# An antibody Fv against a TrmB family transcriptional regulator

The surface this antibody covers belongs to a TrmB family transcriptional regulator from Eubacteriales. It joins the first few residues of the chain shown to a later stretch of helix, loop and strand, and it mixes phenylalanine and isoleucine side chains with glutamines and lysines.

The target, which may be one domain of the full protein: MKAQFITAEEVQDVLGVSRSKAYQIVQGMNRELKAQGFITISGKCPIAYFRKKFYGLEFDQNDRITPAPCSA

The starting Fv: VH: EVQLQQSGAELARPGASVKLSCKASGYTFTDYIMQWVKQRPGQGLEWIGAINPDDGETRYIQNFKGKATLTADKSSSTAYMQLSSLASEDSAVYYCAREDYSSSSSGLAYWGQGTSVTVSS VL: DIVMTQSPASLSMAIGEKVTIRCITSTDIKSDLNWYQQKPGEPPKLLISEASKLQPGVPSRFSSSGYGTDFVFTIENMLSEDVADYYCLQTYQGPLTFGGGTKLEIK

Here is the predicted structure of the unmutated complex.
Amino acid sequence: MKAQFITAEEVQDVLGVSRSKAYQIVQGMNRELKAQGFITISGKCPIAYFRKKFYGLEFDQNDRITPAPCSA
Amino acid sequence: EVQLQQSGAELARPGASVKLSCKASGYTFTDYIMQWVKQRPGQGLEWIGAINPDDGETRYIQNFKGKATLTADKSSSTAYMQLSSLASEDSAVYYCAREDYSSSSSGLAYWGQGTSVTVSS
Amino acid sequence: DIVMTQSPASLSMAIGEKVTIRCITSTDIKSDLNWYQQKPGEPPKLLISEASKLQPGVPSRFSSSGYGTDFVFTIENMLSEDVADYYCLQTYQGPLTFGGGTKLEIK
Repeated sequence: MKAQFITAEEVQDVLGVSRSKAYQIVQGMNRELKAQGFITISGKCPIAYFRKKFYGLEFDQNDRITPAPCSA
Repeated sequence: EVQLQQSGAELARPGASVKLSCKASGYTFTDYIMQWVKQRPGQGLEWIGAINPDDGETRYIQNFKGKATLTADKSSSTAYMQLSSLASEDSAVYYCAREDYSSSSSGLAYWGQGTSVTVSS
Repeated sequence: DIVMTQSPASLSMAIGEKVTIRCITSTDIKSDLNWYQQKPGEPPKLLISEASKLQPGVPSRFSSSGYGTDFVFTIENMLSEDVADYYCLQTYQGPLTFGGGTKLEIK
């Protein structure tokens, strides 16, 4: 099943940021999308948009984010 | 799996109103924005607007402000579009569509079968 | 609003020939462009997203490329089942806007 959205909780895990920072990131992306004339869903962001903002993230065949390889 | 089932064809007189429905299944209705598109016979596709079924927020292209009204009923997983003050140019097929937000297939990926509206005097 | 100029408006091609359809945008939309196929009596079908990403189940004879304002859609080796109307759609900003369409016929 292909992932459709990323939540603040997932952002926290993937980027290794605080919970507060993860919420700020999701809110910021949704604010950008609203400024582009789109309606957004509160508390999560389209994963296609998140992918455009965070270069270097790996996605599996279901468009789920995997940990960055530089940790190896 | 994702299905959008639209209501049946409408035949109306000029000046009347019609209310079209789009019943969603196979996903959580309130988690996705519903989009509406018009296609006049033998002509192209025209975006009308969108609705967030969770809070009722809407957006319309300017040409459809005052013409179309989008609503949604969470309990029946059904989106609605009312067309008012019908005229001959409103004769068209109307589609509901849902976006796919995945990184590999963004855009309007899921479409209803369309509802034909015919306005005749 | 982003204006989408799609050309040609109609095209007649023989089986096996290469089909080329263009979509020009009034502003830079990066790669946020989709291509749809629509057969009579059916809803549009998404073929290609993000300028070049072929959807599952779509034959490899379909392709597209482009970035910014100039996009090209190609069918290699036209088949009879490819007779349809084709549309580009920008998904870069609201309101969403479609190209005017291309009617593809067998010659």

Every structure here is computed rather than measured, as is every verdict on whether a mutation strengthens, weakens or preserves binding. Binder residues carry H: for the heavy chain or L: for the light chain, and target residues have no prefix. Numbering runs sequentially along each chain and follows no antibody scheme. Each candidate is made from the baseline, the best design up to that point.

## Around the target's G37 to K44 stretch

What is the expected effect of H:R59W together with L:T91A? The pair is expected to diminish binding greatly, so the starting design remains the baseline. H:R59, in CDR-H2, hydrogen-bonds to the backbone of G37 and lies against G37 and I39, while L:T91, in CDR-L3, only grazes F38. The candidate cannot be placed reliably on the target. A rigid tryptophan may be unable to reach the backbone as arginine does, but the two mutations are not tested separately.

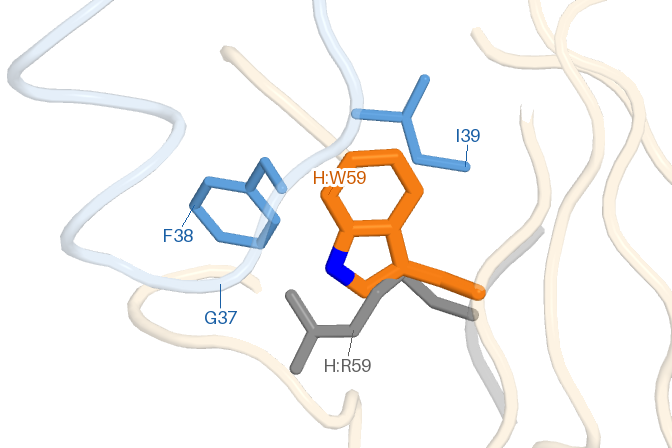
H:R59W beside target G37, F38 and I39, with the old side chain in gray, the new one in orange and the target's residues in blue. Only one of the repeated predictions is pictured each time, with dashes for its possible hydrogen bonds; the text follows the consensus of the predictions, so the two can differ.

In which direction does binding move with H:D31G and H:Y32F? Upward: predicted binding improves, and both CDR-H1 mutations enter the baseline. H:D31 forms a salt bridge with K44, whereas the glycine makes only faint contact with F5, I41 and K44. The phenylalanine rests against Q4 and F5 just as the tyrosine does. Elsewhere, H:S103 loses a hydrogen bond to target R51.

These losses do not explain a gain. Glycine may let the loop settle more comfortably, or shedding polar groups may make it cheaper to bury beside F5 and I41. Neither mutation can be credited alone.

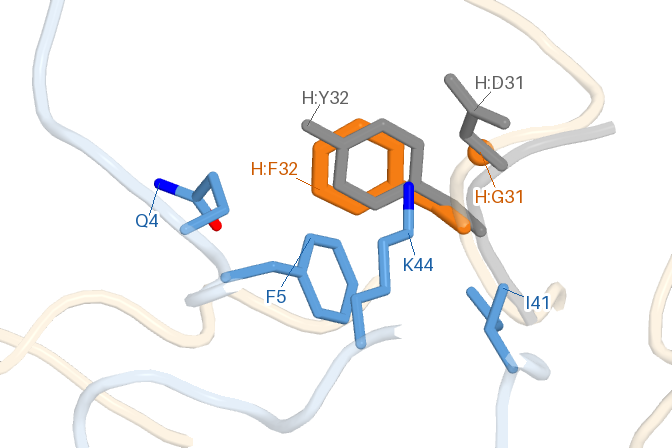
H:Y32F and H:D31G with target Q4, F5, I41 and K44.

## CDR-H3 and its neighbours

How do H:D100T, H:S102D and H:S103Y change binding? They erode it severely in the prediction and are dropped. In the baseline, H:D100 hydrogen-bonds to Q4, H:S102 sits against K2, and H:S103 hydrogen-bonds to target R51 and D63. No trustworthy arrangement of the mutated complex emerges. Moving a negative charge along CDR-H3 while adding a bulky ring could disrupt this polar network, though the share of each mutation is unclear.

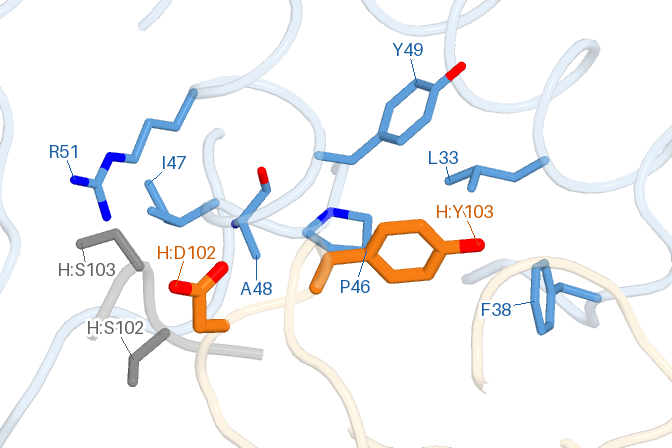
H:S103Y and H:S102D laid onto the baseline's pose, with target residues including F38, P46, A48 and R51.

What should H:S104A do to binding? It is expected to have essentially no effect, and the baseline keeps its serine. The serine hydrogen-bonds to K2, while alanine, lacking the hydroxyl, only brushes that lysine. The bond therefore seems to be worth little, as is common when a flexible lysine can bond to water just as well.

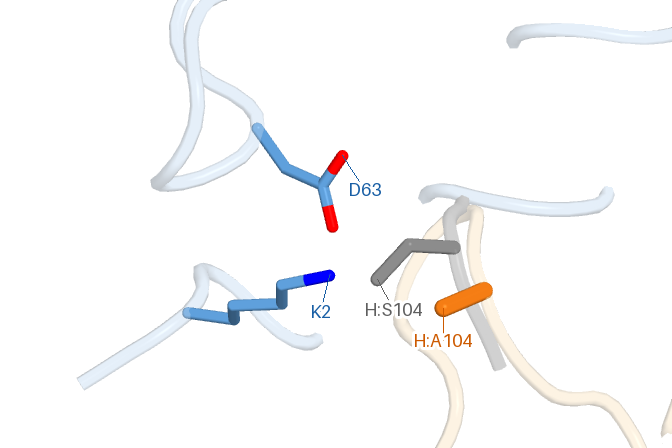
H:S104A with target K2 and D63.

Which way does binding go with H:D100T alone? Steeply downward: modelled binding deteriorates, and the aspartate stays. Threonine still hydrogen-bonds to Q4, and new bonds even appear from the H:G31 backbone to K44 and from H:N52 to the T40 backbone. However, neighbouring H:Y101 loses its close fit against Q4.

The contacts hardly account for so large a drop. Aspartate's charge may matter on this lysine-rich surface, or the branched threonine may distort the loop. This mutation could also be enough to explain the earlier triple candidate that contains it.

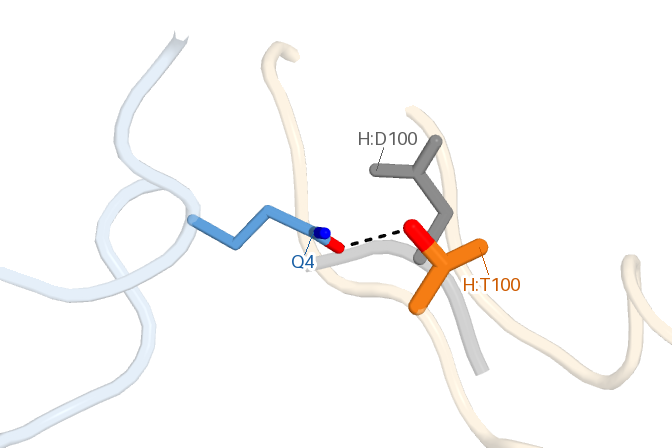
H:D100T with target Q4.

What do H:S104D and L:Y92L do to binding? They leave predicted binding about as it is, and neither is kept. The aspartate turns the hydrogen bond with K2 into a salt bridge, but it also brings a negative charge close to D63, so attraction and repulsion may cancel. In CDR-L3, leucine skims Q36 and F38 as lightly as tyrosine does. H:R59 gains contact with G37, with no evident net benefit.

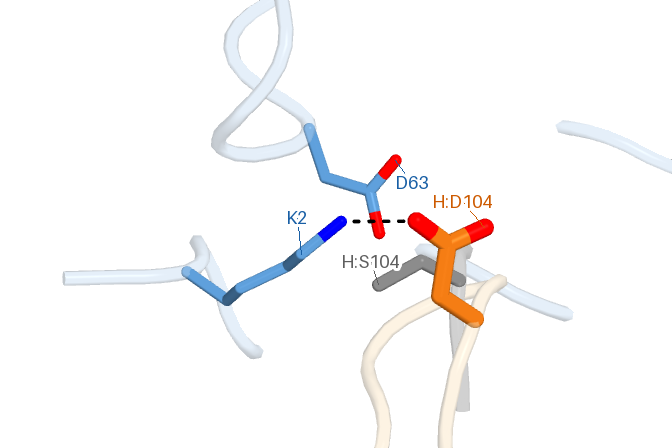
H:S104D with target K2 and D63.

What effect is expected from H:E99M? It is expected to enhance binding, and it joins the baseline. Both glutamate and methionine make only marginal contact with Q4 from this position near the base of CDR-H3. The differences appear elsewhere: H:R59 closes onto G37, and H:S103 regains its hydrogen bond to target R51. The benefit may be indirect, with an uncharged, flexible side chain supporting the loop better than a carboxylate that is costly to shield from water.

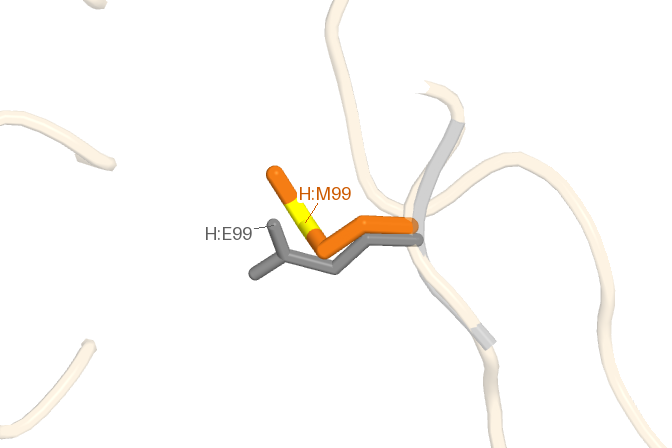
H:E99M, with no target residue near enough to be drawn.

In which direction do H:Y101Q and L:G94K shift binding? Far downward, by the computation, so the baseline stands. H:Y101 nestles against Q4, F5 and P46, and its backbone hydrogen-bonds to Q4 and A48. L:G94 makes a backbone-to-backbone hydrogen bond with Q36. The candidate has no dependable bound structure. Glutamine probably cannot replace the broad face of the ring, and lysine may crowd a place suited to glycine; either could be responsible.

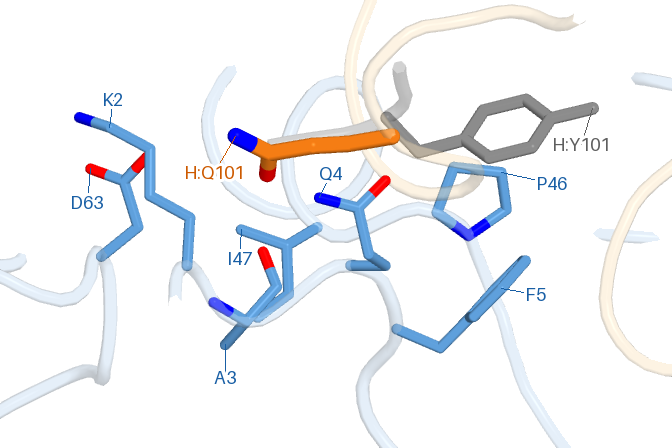
H:Y101Q laid onto the baseline's pose, with target residues including Q4, F5 and P46.

How does binding respond to H:I51R, H:S104A and H:S106L? The combination boosts predicted binding, and all three are carried forward. Position H:51, in CDR-H2, stays at the fringe of I39. H:S104 in the current baseline bonds to K2 and D63, whereas the alanine uses its backbone to bond to K52. At H:106, a glancing contact moves from A48 to P46.

Further away, hydrogen bonds form from the H:G31 backbone to K44, from H:N52 to the T40 backbone and from H:R98 to Q4, while H:S103 gives up bonds to target R51 and D63. This suggests that the loops settle differently on the target. H:S104A alone makes no clear difference on an earlier baseline, so the gain probably involves the other mutations or the combination.

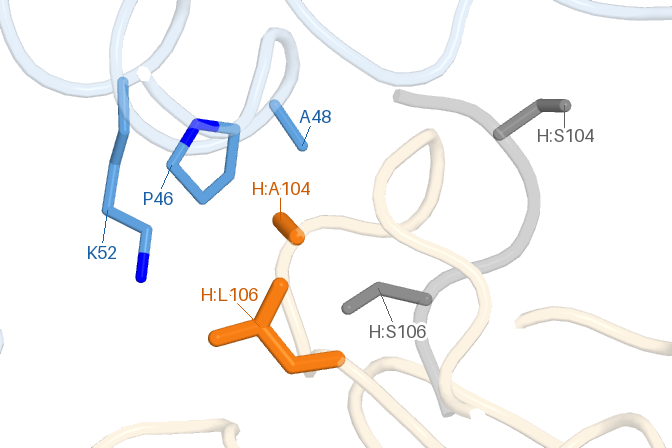
H:S104A and H:S106L with target P46, A48 and K52, the previous binder laid onto the new pose.

## The light-chain edge and the hydrophobic patch

What is the expected effect of L:D32H? No appreciable change in binding is expected, and the aspartate is retained. Its salt bridge from CDR-L1 to K52 becomes a hydrogen bond from histidine, and H:R59 loses a bond to the F38 backbone. K52 appears to accept a polar partner without requiring a negative charge.

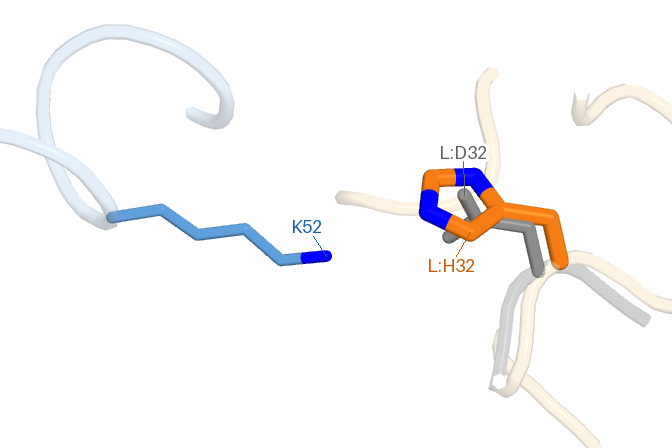
L:D32H with target K52.

Which way does binding move with H:G26N, H:E57M and H:A104Q? Sharply downward in the prediction, and none is adopted. Position H:26, in CDR-H1, has no lasting contact with the target before or after. Methionine at H:57 leans on I39 as glutamate does. Glutamine at H:104 loses the backbone bond to K52 and only grazes A48 and K52, while H:R59 loses its bond to the F38 backbone.

These modest changes do not identify a cause. Replacing a glycine can strain a loop without touching the target, so even H:G26N remains a suspect.

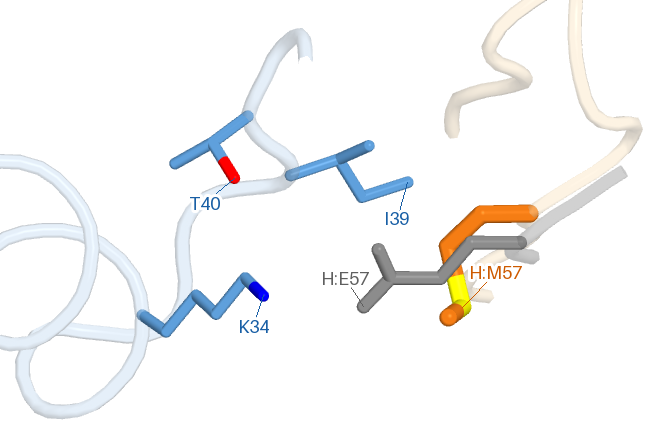
H:E57M with target K34, I39 and T40.

How do H:I33D, H:M99S and L:T91I alter binding? They erode computed binding heavily, leaving the baseline unchanged. H:I33, in CDR-H1, covers both I39 and I41, but aspartate keeps only I39. H:M99 by now rests against F38, a contact that the short serine loses. Position L:91 remains at the margin of F38.

H:R59 also loses its bonds to the G37 and F38 backbone, and H:G31 its bond to K44. A new salt bridge from H:E57 to K34 and contact between H:N52 and I39 do not compensate. A plausible reading is that this nonpolar patch is poorly served by polar replacements, although no single mutation is isolated.

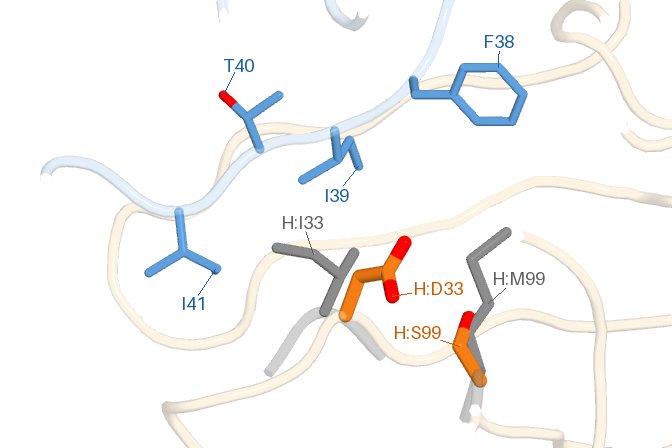
H:I33D and H:M99S with target F38, I39, T40 and I41.

What should follow from L:Y92F? Binding is expected to stay much the same, and the tyrosine remains. Either ring makes only slight contact with Q36 and F38, and the bond from H:R59 to the F38 backbone disappears without an evident penalty. Together with the earlier leucine candidate, this suggests that the target asks little of L:92.

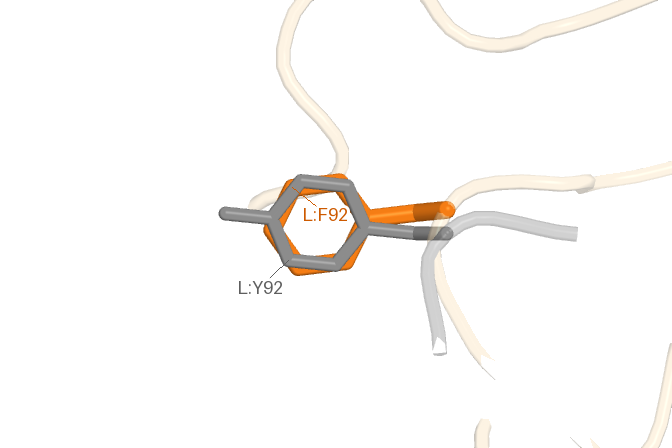
L:Y92F, with no target residue close enough to appear.

In which direction does H:F32V take binding? In neither: modelled binding holds roughly level, and the baseline keeps phenylalanine. The ring lies against Q4 and F5, whereas the smaller valine just reaches F5 and I41. H:E57 gains a salt bridge with K34, and L:Q93 loses its contact with Q36. An aromatic ring seems dispensable here when a nonpolar side chain replaces it, though the new salt bridge may offset some loss.

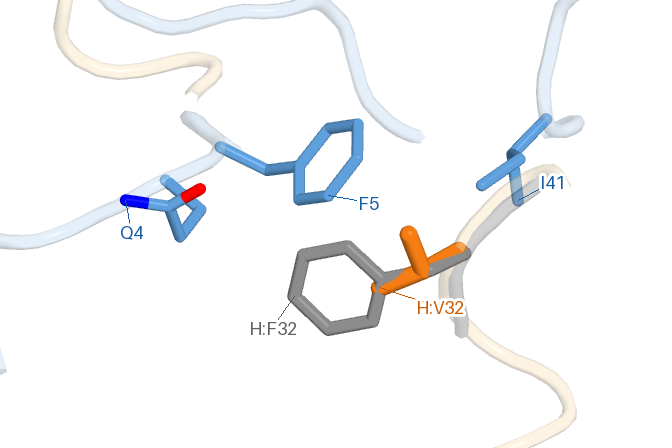
H:F32V with target Q4, F5 and I41.

What do H:I33M and H:E57L do to binding? They are predicted to erode it badly, and both are discarded. In the baseline, H:I33 meets I39 and I41, and H:E57 also lies along I39. The candidate's position on the target is too uncertain to read contacts from. Both replacements are hydrophobic, so that property alone seems insufficient. The branched shape of isoleucine, the charge of glutamate, or both may matter.

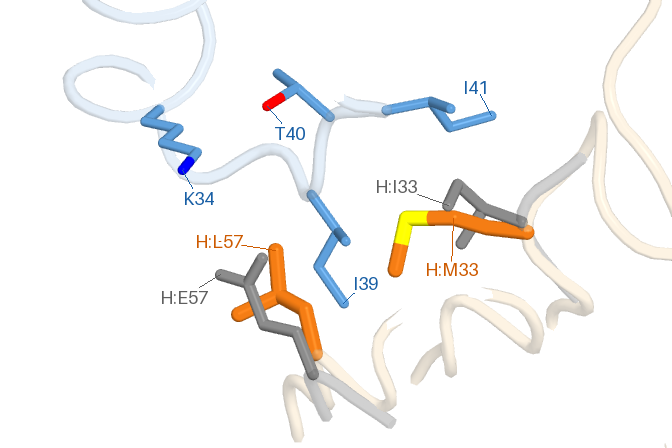
H:I33M and H:E57L laid onto the baseline's pose, with target K34, I39, T40 and I41.

## Beside the target's K2, Q4 and F5

What effect should H:S102V have? It is expected to diminish binding, so the serine stays. Valine keeps this CDR-H3 position's contact with K2 and adds one with Q4. Yet the H:G31 bond to K44, the H:R59 bond to the F38 backbone and the L:Q93 contact with Q36 all vanish. The larger, branched side chain may nudge the binder out of position, so that a local gain costs contact across the interface.

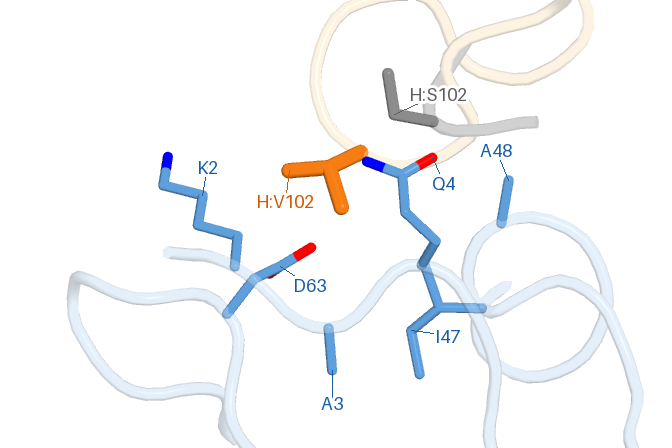
H:S102V with target residues including K2, A3 and Q4.

Which way does binding go with H:Y101R and H:A104Y? Downward: predicted binding deteriorates greatly, and the baseline is unchanged. The mutations remove the ring that fits against Q4, F5 and P46, and add a large ring where the alanine backbone bonds to K52. No convincing complex is obtained. Both candidates that replace H:Y101 fare very poorly, which points to a need for the tyrosine, but each carries a second mutation.

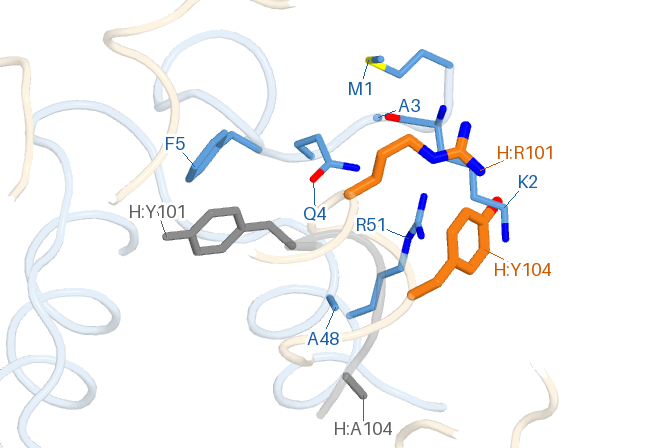
H:Y101R and H:A104Y laid onto the baseline's pose, with target residues including K2, Q4, F5, A48 and R51.

How does H:F32R change binding? It erodes modelled binding severely and is not kept. Arginine still lies against Q4 and F5, but it places a positive charge near K44, and the neighbouring H:G31 backbone loses its bond to that lysine. Since valine is tolerated here with less contact, charge repulsion is a likelier cause than the missing ring.

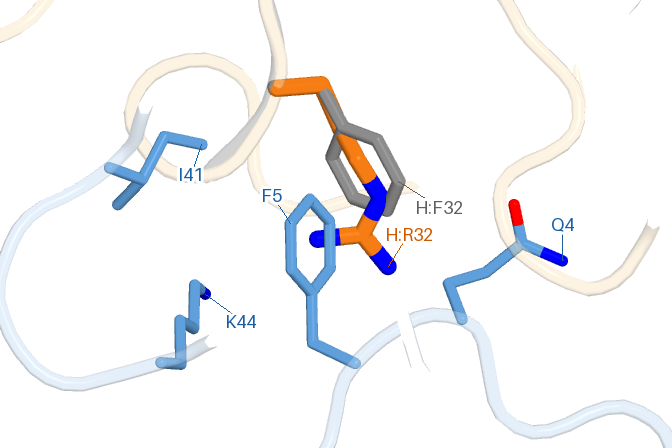
H:F32R with target Q4, F5, I41 and K44.

## The whole interface

The best design overall carries H:D31G, H:Y32F, H:I51R, H:E99M, H:S104A and H:S106L, with the light chain unchanged. It is predicted to bind far better than the starting Fv, and its interface is modelled with confidence.

Its sequence: VH: EVQLQQSGAELARPGASVKLSCKASGYTFTGFIMQWVKQRPGQGLEWIGARNPDDGETRYIQNFKGKATLTADKSSSTAYMQLSSLASEDSAVYYCARMDYSSASLGLAYWGQGTSVTVSS VL: DIVMTQSPASLSMAIGEKVTIRCITSTDIKSDLNWYQQKPGEPPKLLISEASKLQPGVPSRFSSSGYGTDFVFTIENMLSEDVADYYCLQTYQGPLTFGGGTKLEIK

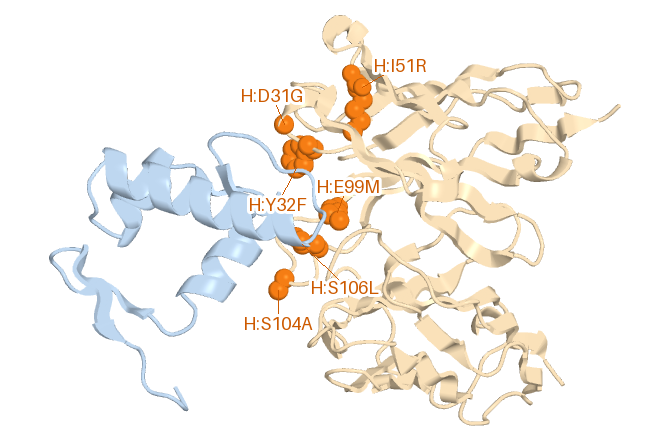
The final complex, with the target in pale blue, the binder in pale orange and the side chains that differ from the start as orange spheres.

## What this target wants from a binder

The predictions favor a binder that covers both the Q4, F5 and P46 surface and the F38, I39 and I41 patch, mostly with its heavy chain. At the first, they favor aspartate at H:100, a small serine at H:102 and probably tyrosine at H:101. At the second, they favor methionine over glutamate at H:99. Evidence from combined mutations also supports isoleucine at H:33, glutamate at H:57 and an arginine at H:59 that reaches the target's backbone.

Near K44, glycine at H:31 works with a nonpolar phenylalanine or valine at H:32. On the light chain, L:G94 supplies a backbone bond to Q36, and either aspartate or histidine at L:32 can partner K52. Position L:92 is permissive, and H:104 accepts small side chains, while larger ones appear there only in combinations that fare poorly.

The predictions argue against positive charge beside K44, branched replacements at H:100 and H:102, and polar substitutions across the hydrophobic patch. They also caution against judging a mutation by its own contacts, since a side chain can keep its hydrogen bond or touch more of the target while predicted binding falls.